User: A proline sits in a helix of ComFB, a competence protein from Zhongshania, and a nanobody is modelled against the surface around it.

Target: MLISDRITNFSEILLEDAIAKRQLEKSMSEEHLQDVICLTLNQLRPQYVKSTMDMRINLSPEEYQSALRGIDTALEKAISIVKSGRREAMRD

Starting nanobody: DVQLQESGGGLVQAGGSLRLSCAASGSIDDFSYVGWWRQAPGKEREFVARIRLSKNPYLADSVKGRFTISIDSAENTLALQMNRLKPEDTAVYYCFAVDLDLYWGQGTQVTVSS

Computed backbone of the complex, before any changes:
Amino acid sequence: MLISDRITNFSEILLEDAIAKRQLEKSMSEEHLQDVICLTLNQLRPQYVKSTMDMRINLSPEEYQSALRGIDTALEKAISIVKSGRREAMRD
Amino acid sequence: DVQLQESGGGLVQAGGSLRLSCAASGSIDDFSYVGWWRQAPGKEREFVARIRLSKNPYLADSVKGRFTISIDSAENTLALQMNRLKPEDTAVYYCFAVDLDLYWGQGTQVTVSS
Repeated sequence: MLISDRITNFSEILLEDAIAKRQLEKSMSEEHLQDVICLTLNQLRPQYVKSTMDMRINLSPEEYQSALRGIDTALEKAISIVKSGRREAMRD
Repeated sequence: DVQLQESGGGLVQAGGSLRLSCAASGSIDDFSYVGWWRQAPGKEREFVARIRLSKNPYLADSVKGRFTISIDSAENTLALQMNRLKPEDTAVYYCFAVDLDLYWGQGTQVTVSS
């Protein structure tokens, strides 16, 4: 049984949208992008929903805006950490 | 900044159809979600339909099978096709567009007579 066939994390869906809008796949290496994704998701509360349930139907536009702003803030922080941490890691 | 303007509302008999349009002053493809809410007199605002970043329409259970939401990128408009209209569909219909900022239209009245 795969849990991923039954549930999904709504924060991942929103993060995918934010990455695409910023075109990060074009501006970052795959390794940096994976670090950014992990760091971003680890700052966020997971919002697990049933794969058959569309929790997005129940969000108001204001709630959606707030969620997108939360994702964007966490993403900007993660990008900054990866750019700083990568230079420091290369010194080690 | 972005302005949204609805059109296509009006009076229609039960069983009829209407097509609402929402024109945006900026590119509608730049928003994460666009959609429609409605408000009948004396009631809370109610979700109708939305479409996320290019593809996946979602409709309220009360309108599934009767309403269709779509984006026309060439015309830069959001549309709501409303079929088999019922008196309970009577409301002011508002389009919205959301990303980091949230925009609403002024609303268009839909009245369905029995």

With each chain numbered sequentially, not by an antibody scheme, how do they meet?

Expert: That proline, P61, is surrounded by the binder's W37, F96, L102 and W104. The binder's Y33 and V98 rest on the target's Y64, and its R45, R52, D99 and D101 form salt bridges with the target's E62, D17, K21 and R69, respectively. Every structure and change in binding here is a prediction, not a measurement. Each round mutates the baseline, the best design so far, and is compared with it.

User: The first round makes R to L at position 50, D to L at 101 and L to W at 102. What happens?

Expert: Computed binding goes down sharply, and no reliable pose emerges. Leucine cannot keep CDR3's salt bridge from D101 to the target's R69, and tryptophan may crowd the target's P61 and E62. CDR2's R50 only grazed the target. The cause cannot be isolated.

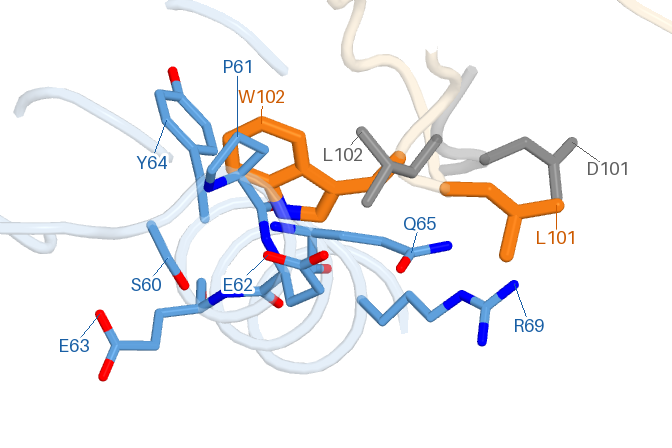
L102W and D101L laid onto the earlier pose near P61, E62 and R69, with old side chains gray, new ones orange and target residues blue. Here and below, any dashes link polar atoms that lie close in one sampled model; the text counts only contacts that most of the models share.

User: And D to H at position 99 with L to K at 102?

Expert: This ranks far lower, with no dependable pose. Histidine removes the negative charge facing the target's K21, while lysine puts a charge where leucine covered the target's P61. Either could be costly.

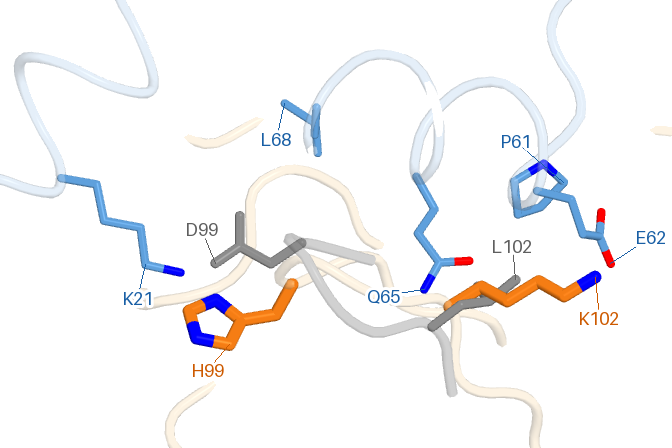
L102K and D99H laid onto the earlier pose near the target's K21, P61 and E62.

User: What about Y to R at position 58 and L to W at 100?

Expert: The variant is predicted to bind much more weakly and cannot be placed with confidence. The binder's Y58 lay against the target's R56, which arginine might repel. L100 fitted against the target's R69 and D72, where tryptophan may be too bulky.

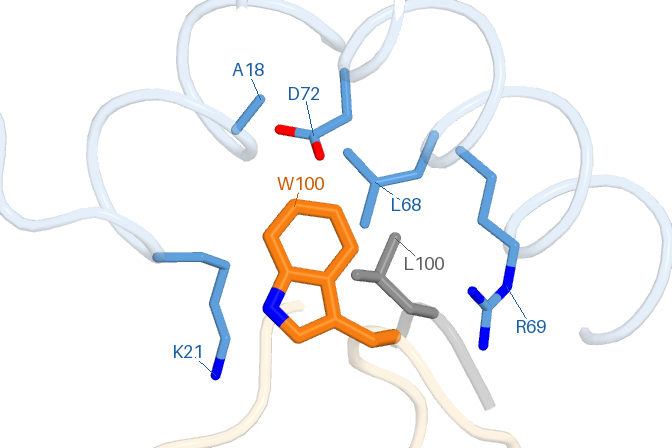
L100W beside the target's L68, R69 and D72.

User: Next come L to D at position 53, L to W at 59 and L to P at 100.

Expert: Computed binding goes down. In CDR2, D53 replaces packing on the target's D17 with a like charge beside it. P100 touches the target's L68 and keeps a backbone hydrogen bond to Q65, but loses the one to R69, along with packing on R69 and D72. The binder's position 59 makes no lasting contact either way.

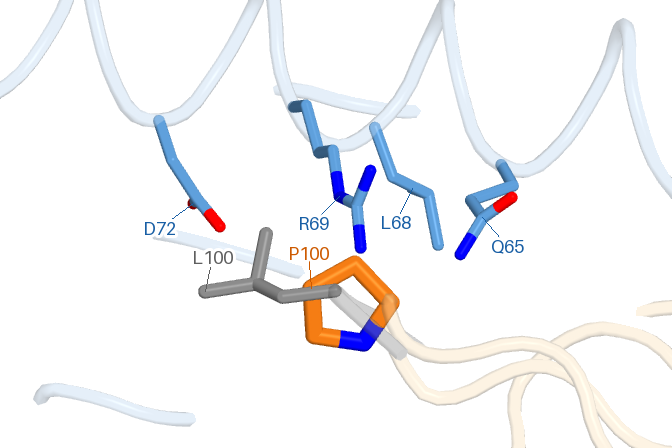
L100P beside the target's Q65, L68, R69 and D72.

User: How do S to T at position 32 and N to D at 56 fare?

Expert: They rank higher and both enter the baseline. In CDR1, threonine keeps serine's contact with the target's L68 and also reaches D17, so its extra methyl group may improve the fit. The binder's position 56 has no steady contact before or after, but cannot be denied a share. The gain comes despite D99 losing its salt bridge to the target's K21.

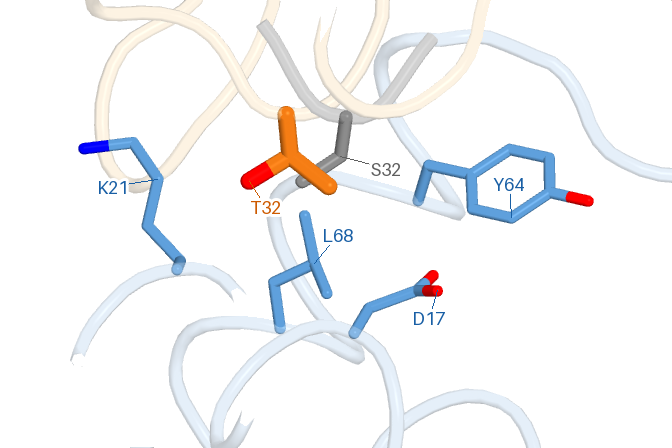
S32T beside the target's D17, K21 and L68.

User: Then D to N at position 30, Y to F at 33 and F to L at 96?

Expert: The design is predicted to bind more weakly. F33 still touches the target's Y64 but lacks the hydroxyl that bonded to D17. L96 stays on the target's P61, and N30 keeps its backbone bond to K21. The binder's R45 also loses its salt bridge to E62, so lost polar contacts may contribute.

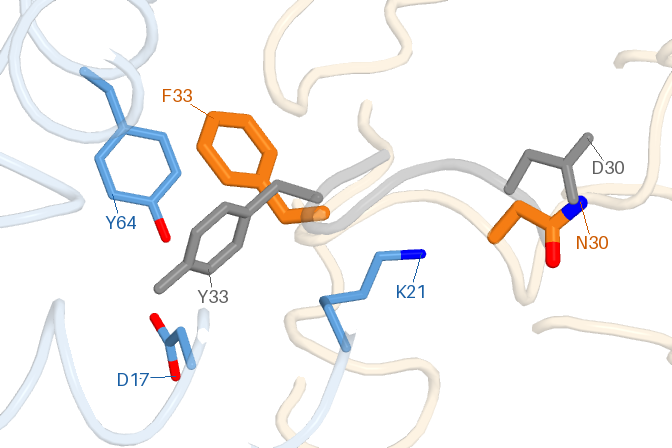
Y33F and D30N beside the target's D17, K21 and Y64.

User: What follows from Y to V at position 33, R to I at 52 and D to N at 101?

Expert: Computed binding goes up, and all three are carried forward. I52 trades arginine's salt bridge with the target's D17 for packing on F10 and Y64, aromatic surfaces that suit a nonpolar side chain. V33 stays on Y64 without tyrosine's bond to D17, and N101 holds the target's R69 by a hydrogen bond instead of a salt bridge. The binder's V98 gains packing on P61 and Y64, and T32 bonds to K21. Better nonpolar fit plausibly outweighs the lost charge pairs, though no mutation earns the credit alone.

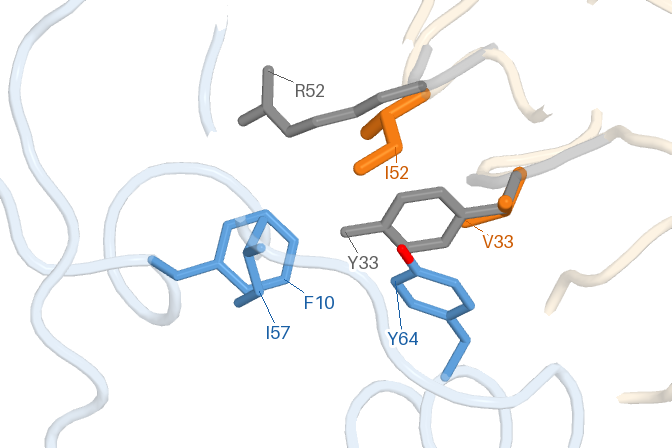
R52I and Y33V near the target's F10, I57 and Y64, with the old binder laid onto the new pose.

User: And V to I at position 33, Y to I at 58 and L to F at 102?

Expert: That combination ranks far lower. The binder's I58 loses tyrosine's packing on the target's R56 and N58. I33 stays on the target's Y64 and F102 adds Q65, but the binder's W37 leaves P61 and I52 leaves Y64. The larger side chains may be disturbing their neighbours.

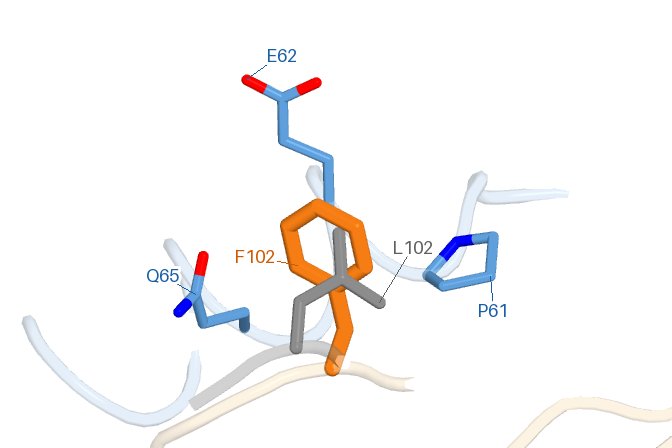
L102F beside the target's P61, E62 and Q65.

User: How about D to L at position 56, V to Y at 98 and L to I at 102?

Expert: Computed binding goes down steeply, leaving no trustworthy pose. The binder's V98 nestled among the target's P61, Y64 and Q65, where tyrosine may not fit. Isoleucine changes the shape presented to P61, while the binder's D56 had hardly any contact to lose.

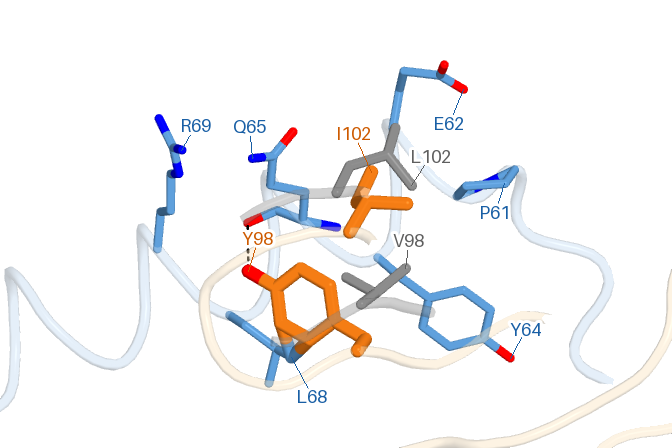
V98Y and L102I beside the target's P61, E62, Y64 and Q65.

User: What of F to Y at position 96 and D to Y at 99?

Expert: The pair is predicted to bind far more weakly. Y96 remains on the target's P61, and Y99 reaches K21 where aspartate made little contact, but the binder's V98 slips off P61. A hydroxyl may be unwelcome beside the proline, though these modest changes hardly explain so large a drop.

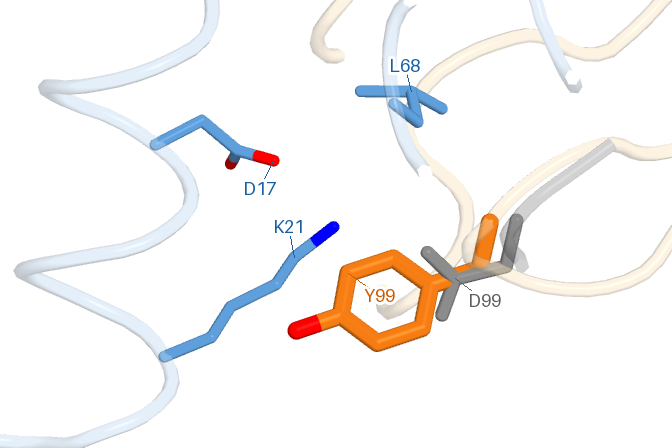
D99Y beside the target's D17, K21 and L68.

User: Next are I to P at position 52, F to S at 96 and L to N at 102.

Expert: This ranks much lower, and its pose is uncertain. Small polar side chains replace nonpolar ones on the target's P61, and proline may distort CDR2 where isoleucine met the target's F10 and Y64. Both patches probably suffer.

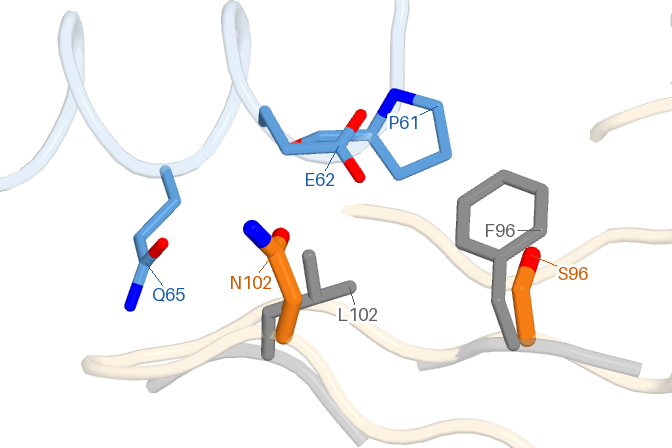
L102N and F96S laid onto the earlier pose near the target's P61, E62 and Q65.

User: And I to F at position 52 with D to R at 99?

Expert: Computed binding is essentially unchanged, so the baseline stays. F52 keeps the target's F10 and Y64 and extends to I13 and L14, suggesting room for a ring. R99 lies against the target's K21, which loses its hydrogen bonds to the binder's D30 and T32. A gain and a loss may cancel.

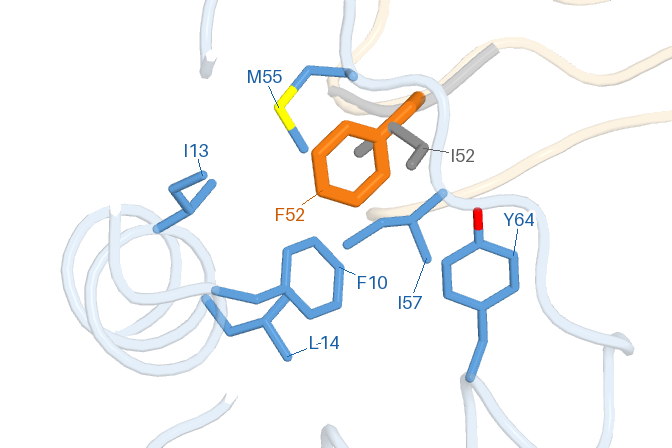
I52F beside the target's F10, I13, L14 and Y64.

User: What do D to I at position 56 and L to F at 100 do?

Expert: They rank lower. F100 keeps the backbone bonds and touches the target's D72, but loses leucine's packing on L68 and R69. The binder's I56 gains contact with the target's M55, while its K64 now sits near the target's like-charged R56. The flat ring may fit this helix less well.

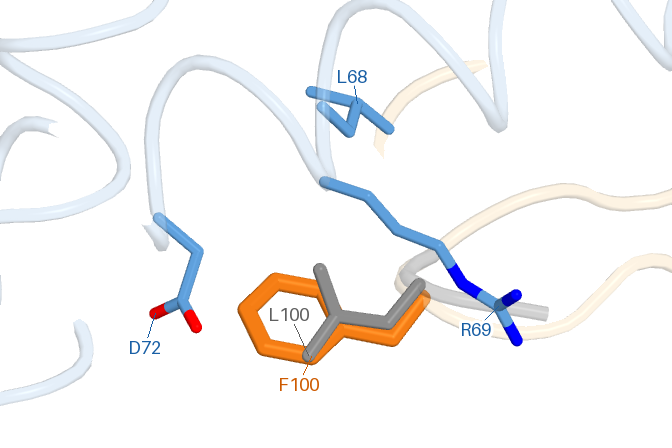
L100F beside the target's L68, R69 and D72.

User: Then T to S at position 32 and Y to K at 58?

Expert: Computed binding goes down. S32 retains the target's K21 and L68 and adds a hydrogen bond to D17. The binder's K58 only brushes the target loop where tyrosine rested on R56 and N58, which looks the likelier cost.

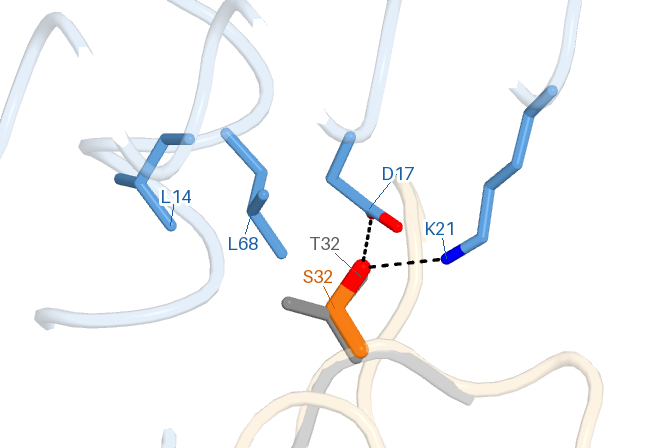
T32S beside the target's D17, K21 and L68.

User: How do R to Y at position 50, L to V at 53 and L to P at 100 compare?

Expert: The result is predicted to bind much more weakly. Y50 preserves arginine's hydrogen bonds to the target's Y64 and I57 backbone, but the shorter V53 scarcely reaches D17. P100 loses the backbone bonds to the target's Q65 and R69, and V98 leaves P61. Proline's rigid, hydrogen-free backbone nitrogen may suit this stretch of CDR3 poorly.

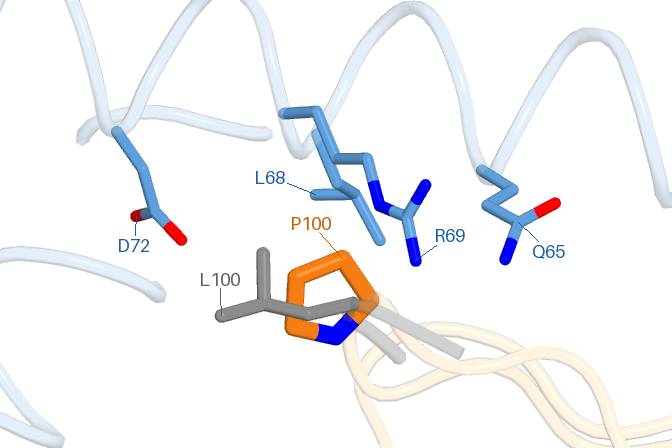
L100P beside the target's Q65, L68, R69 and D72.

User: What about T to S at position 32, V to Y at 33 and D to N at 56?

Expert: Restoring these starting residues ranks lower. Y33 adds contact with the target's P61 and L59 backbone, S32 moves from the target's K21 and L68 to Y64, and the binder's R50 loses its bond to Y64. The binder's N56 remains peripheral. Since I52 and N101 are still present, at least one of the replaced residues seems to contribute.

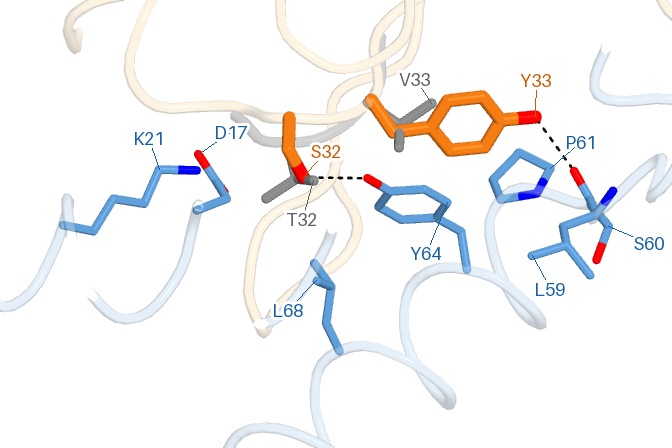
T32S and V33Y near the target's K21, P61, Y64 and L68.

User: And T to I at position 32 with N to L at 101?

Expert: Computed binding goes down a long way. I32 touches the target's D17 and L68 but cannot hydrogen bond to K21, and L101 loses the bond to R69. The binder's D99 regains its salt bridge to K21, yet these charged target residues seem to prefer polar partners at 32 and 101.

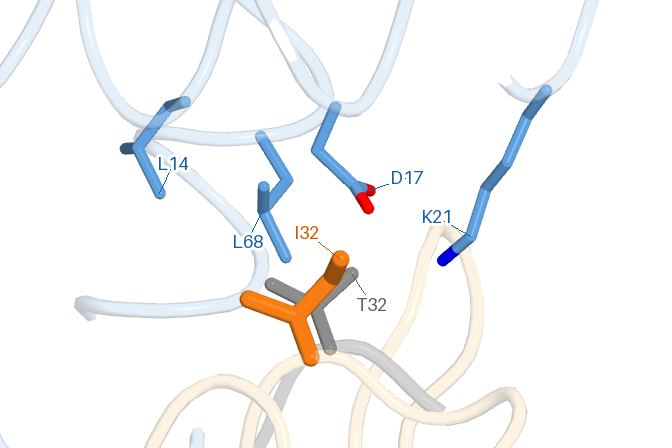
T32I beside the target's D17, K21 and L68.

User: What about D to E at position 30, N to Q at 101 and L to F at 102?

Expert: This ranks far lower. E30 and Q101 keep their bonds to the target's K21 and R69, and F102 adds Q65 to P61 and E62. The contacts do not explain the drop, although F102 also appeared in an earlier large loss.

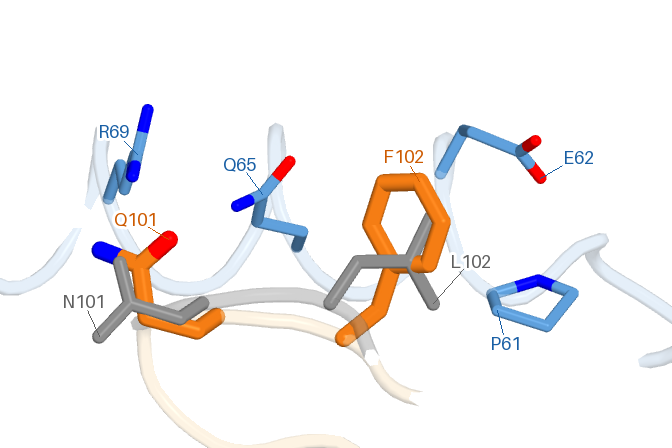
L102F and N101Q beside the target's P61, E62, Q65 and R69.

User: Which design is best overall, and what does this target want?

Expert: The best carries S to T at position 32, Y to V at 33, R to I at 52, N to D at 56 and D to N at 101. It ranks far higher than the start, with moderate confidence in its predicted interface.

Final nanobody: DVQLQESGGGLVQAGGSLRLSCAASGSIDDFTVVGWWRQAPGKEREFVARIILSKDPYLADSVKGRFTISIDSAENTLALQMNRLKPEDTAVYYCFAVDLNLYWGQGTQVTVSS

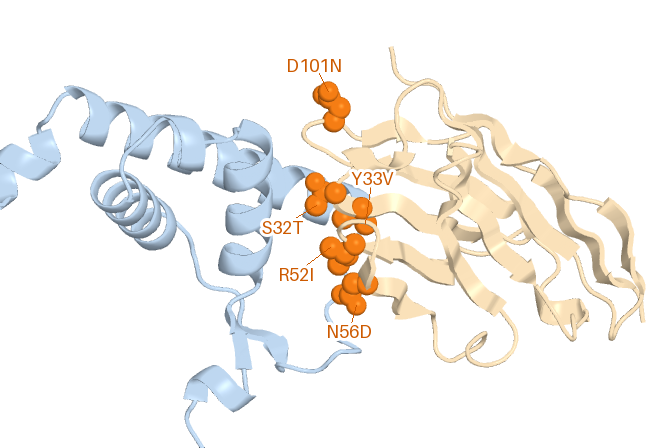
The whole final complex, with the target pale blue, the binder pale orange and side chains that differ from the start as orange spheres.

The predictions favor nonpolar cover for the target's P61 from the binder's W37, F96, V98, L102 and W104, and for its Y64 and F10 from V33 and I52, where a ring at 52 may also fit. They favor leucine at binder position 100, lying along the target's L68, R69 and D72 with its backbone bonds intact, and tyrosine at 58 against the target's R56 and N58. Around the edge, they favor compact polar partners: T32 for the target's K21 and N101 for its R69.

They disfavor replacing L102, putting proline or a ring at 100, placing like charges near the target's D17 or R56, and making 32 and 101 nonpolar. Because every mutation came with others, these preferences remain inferences.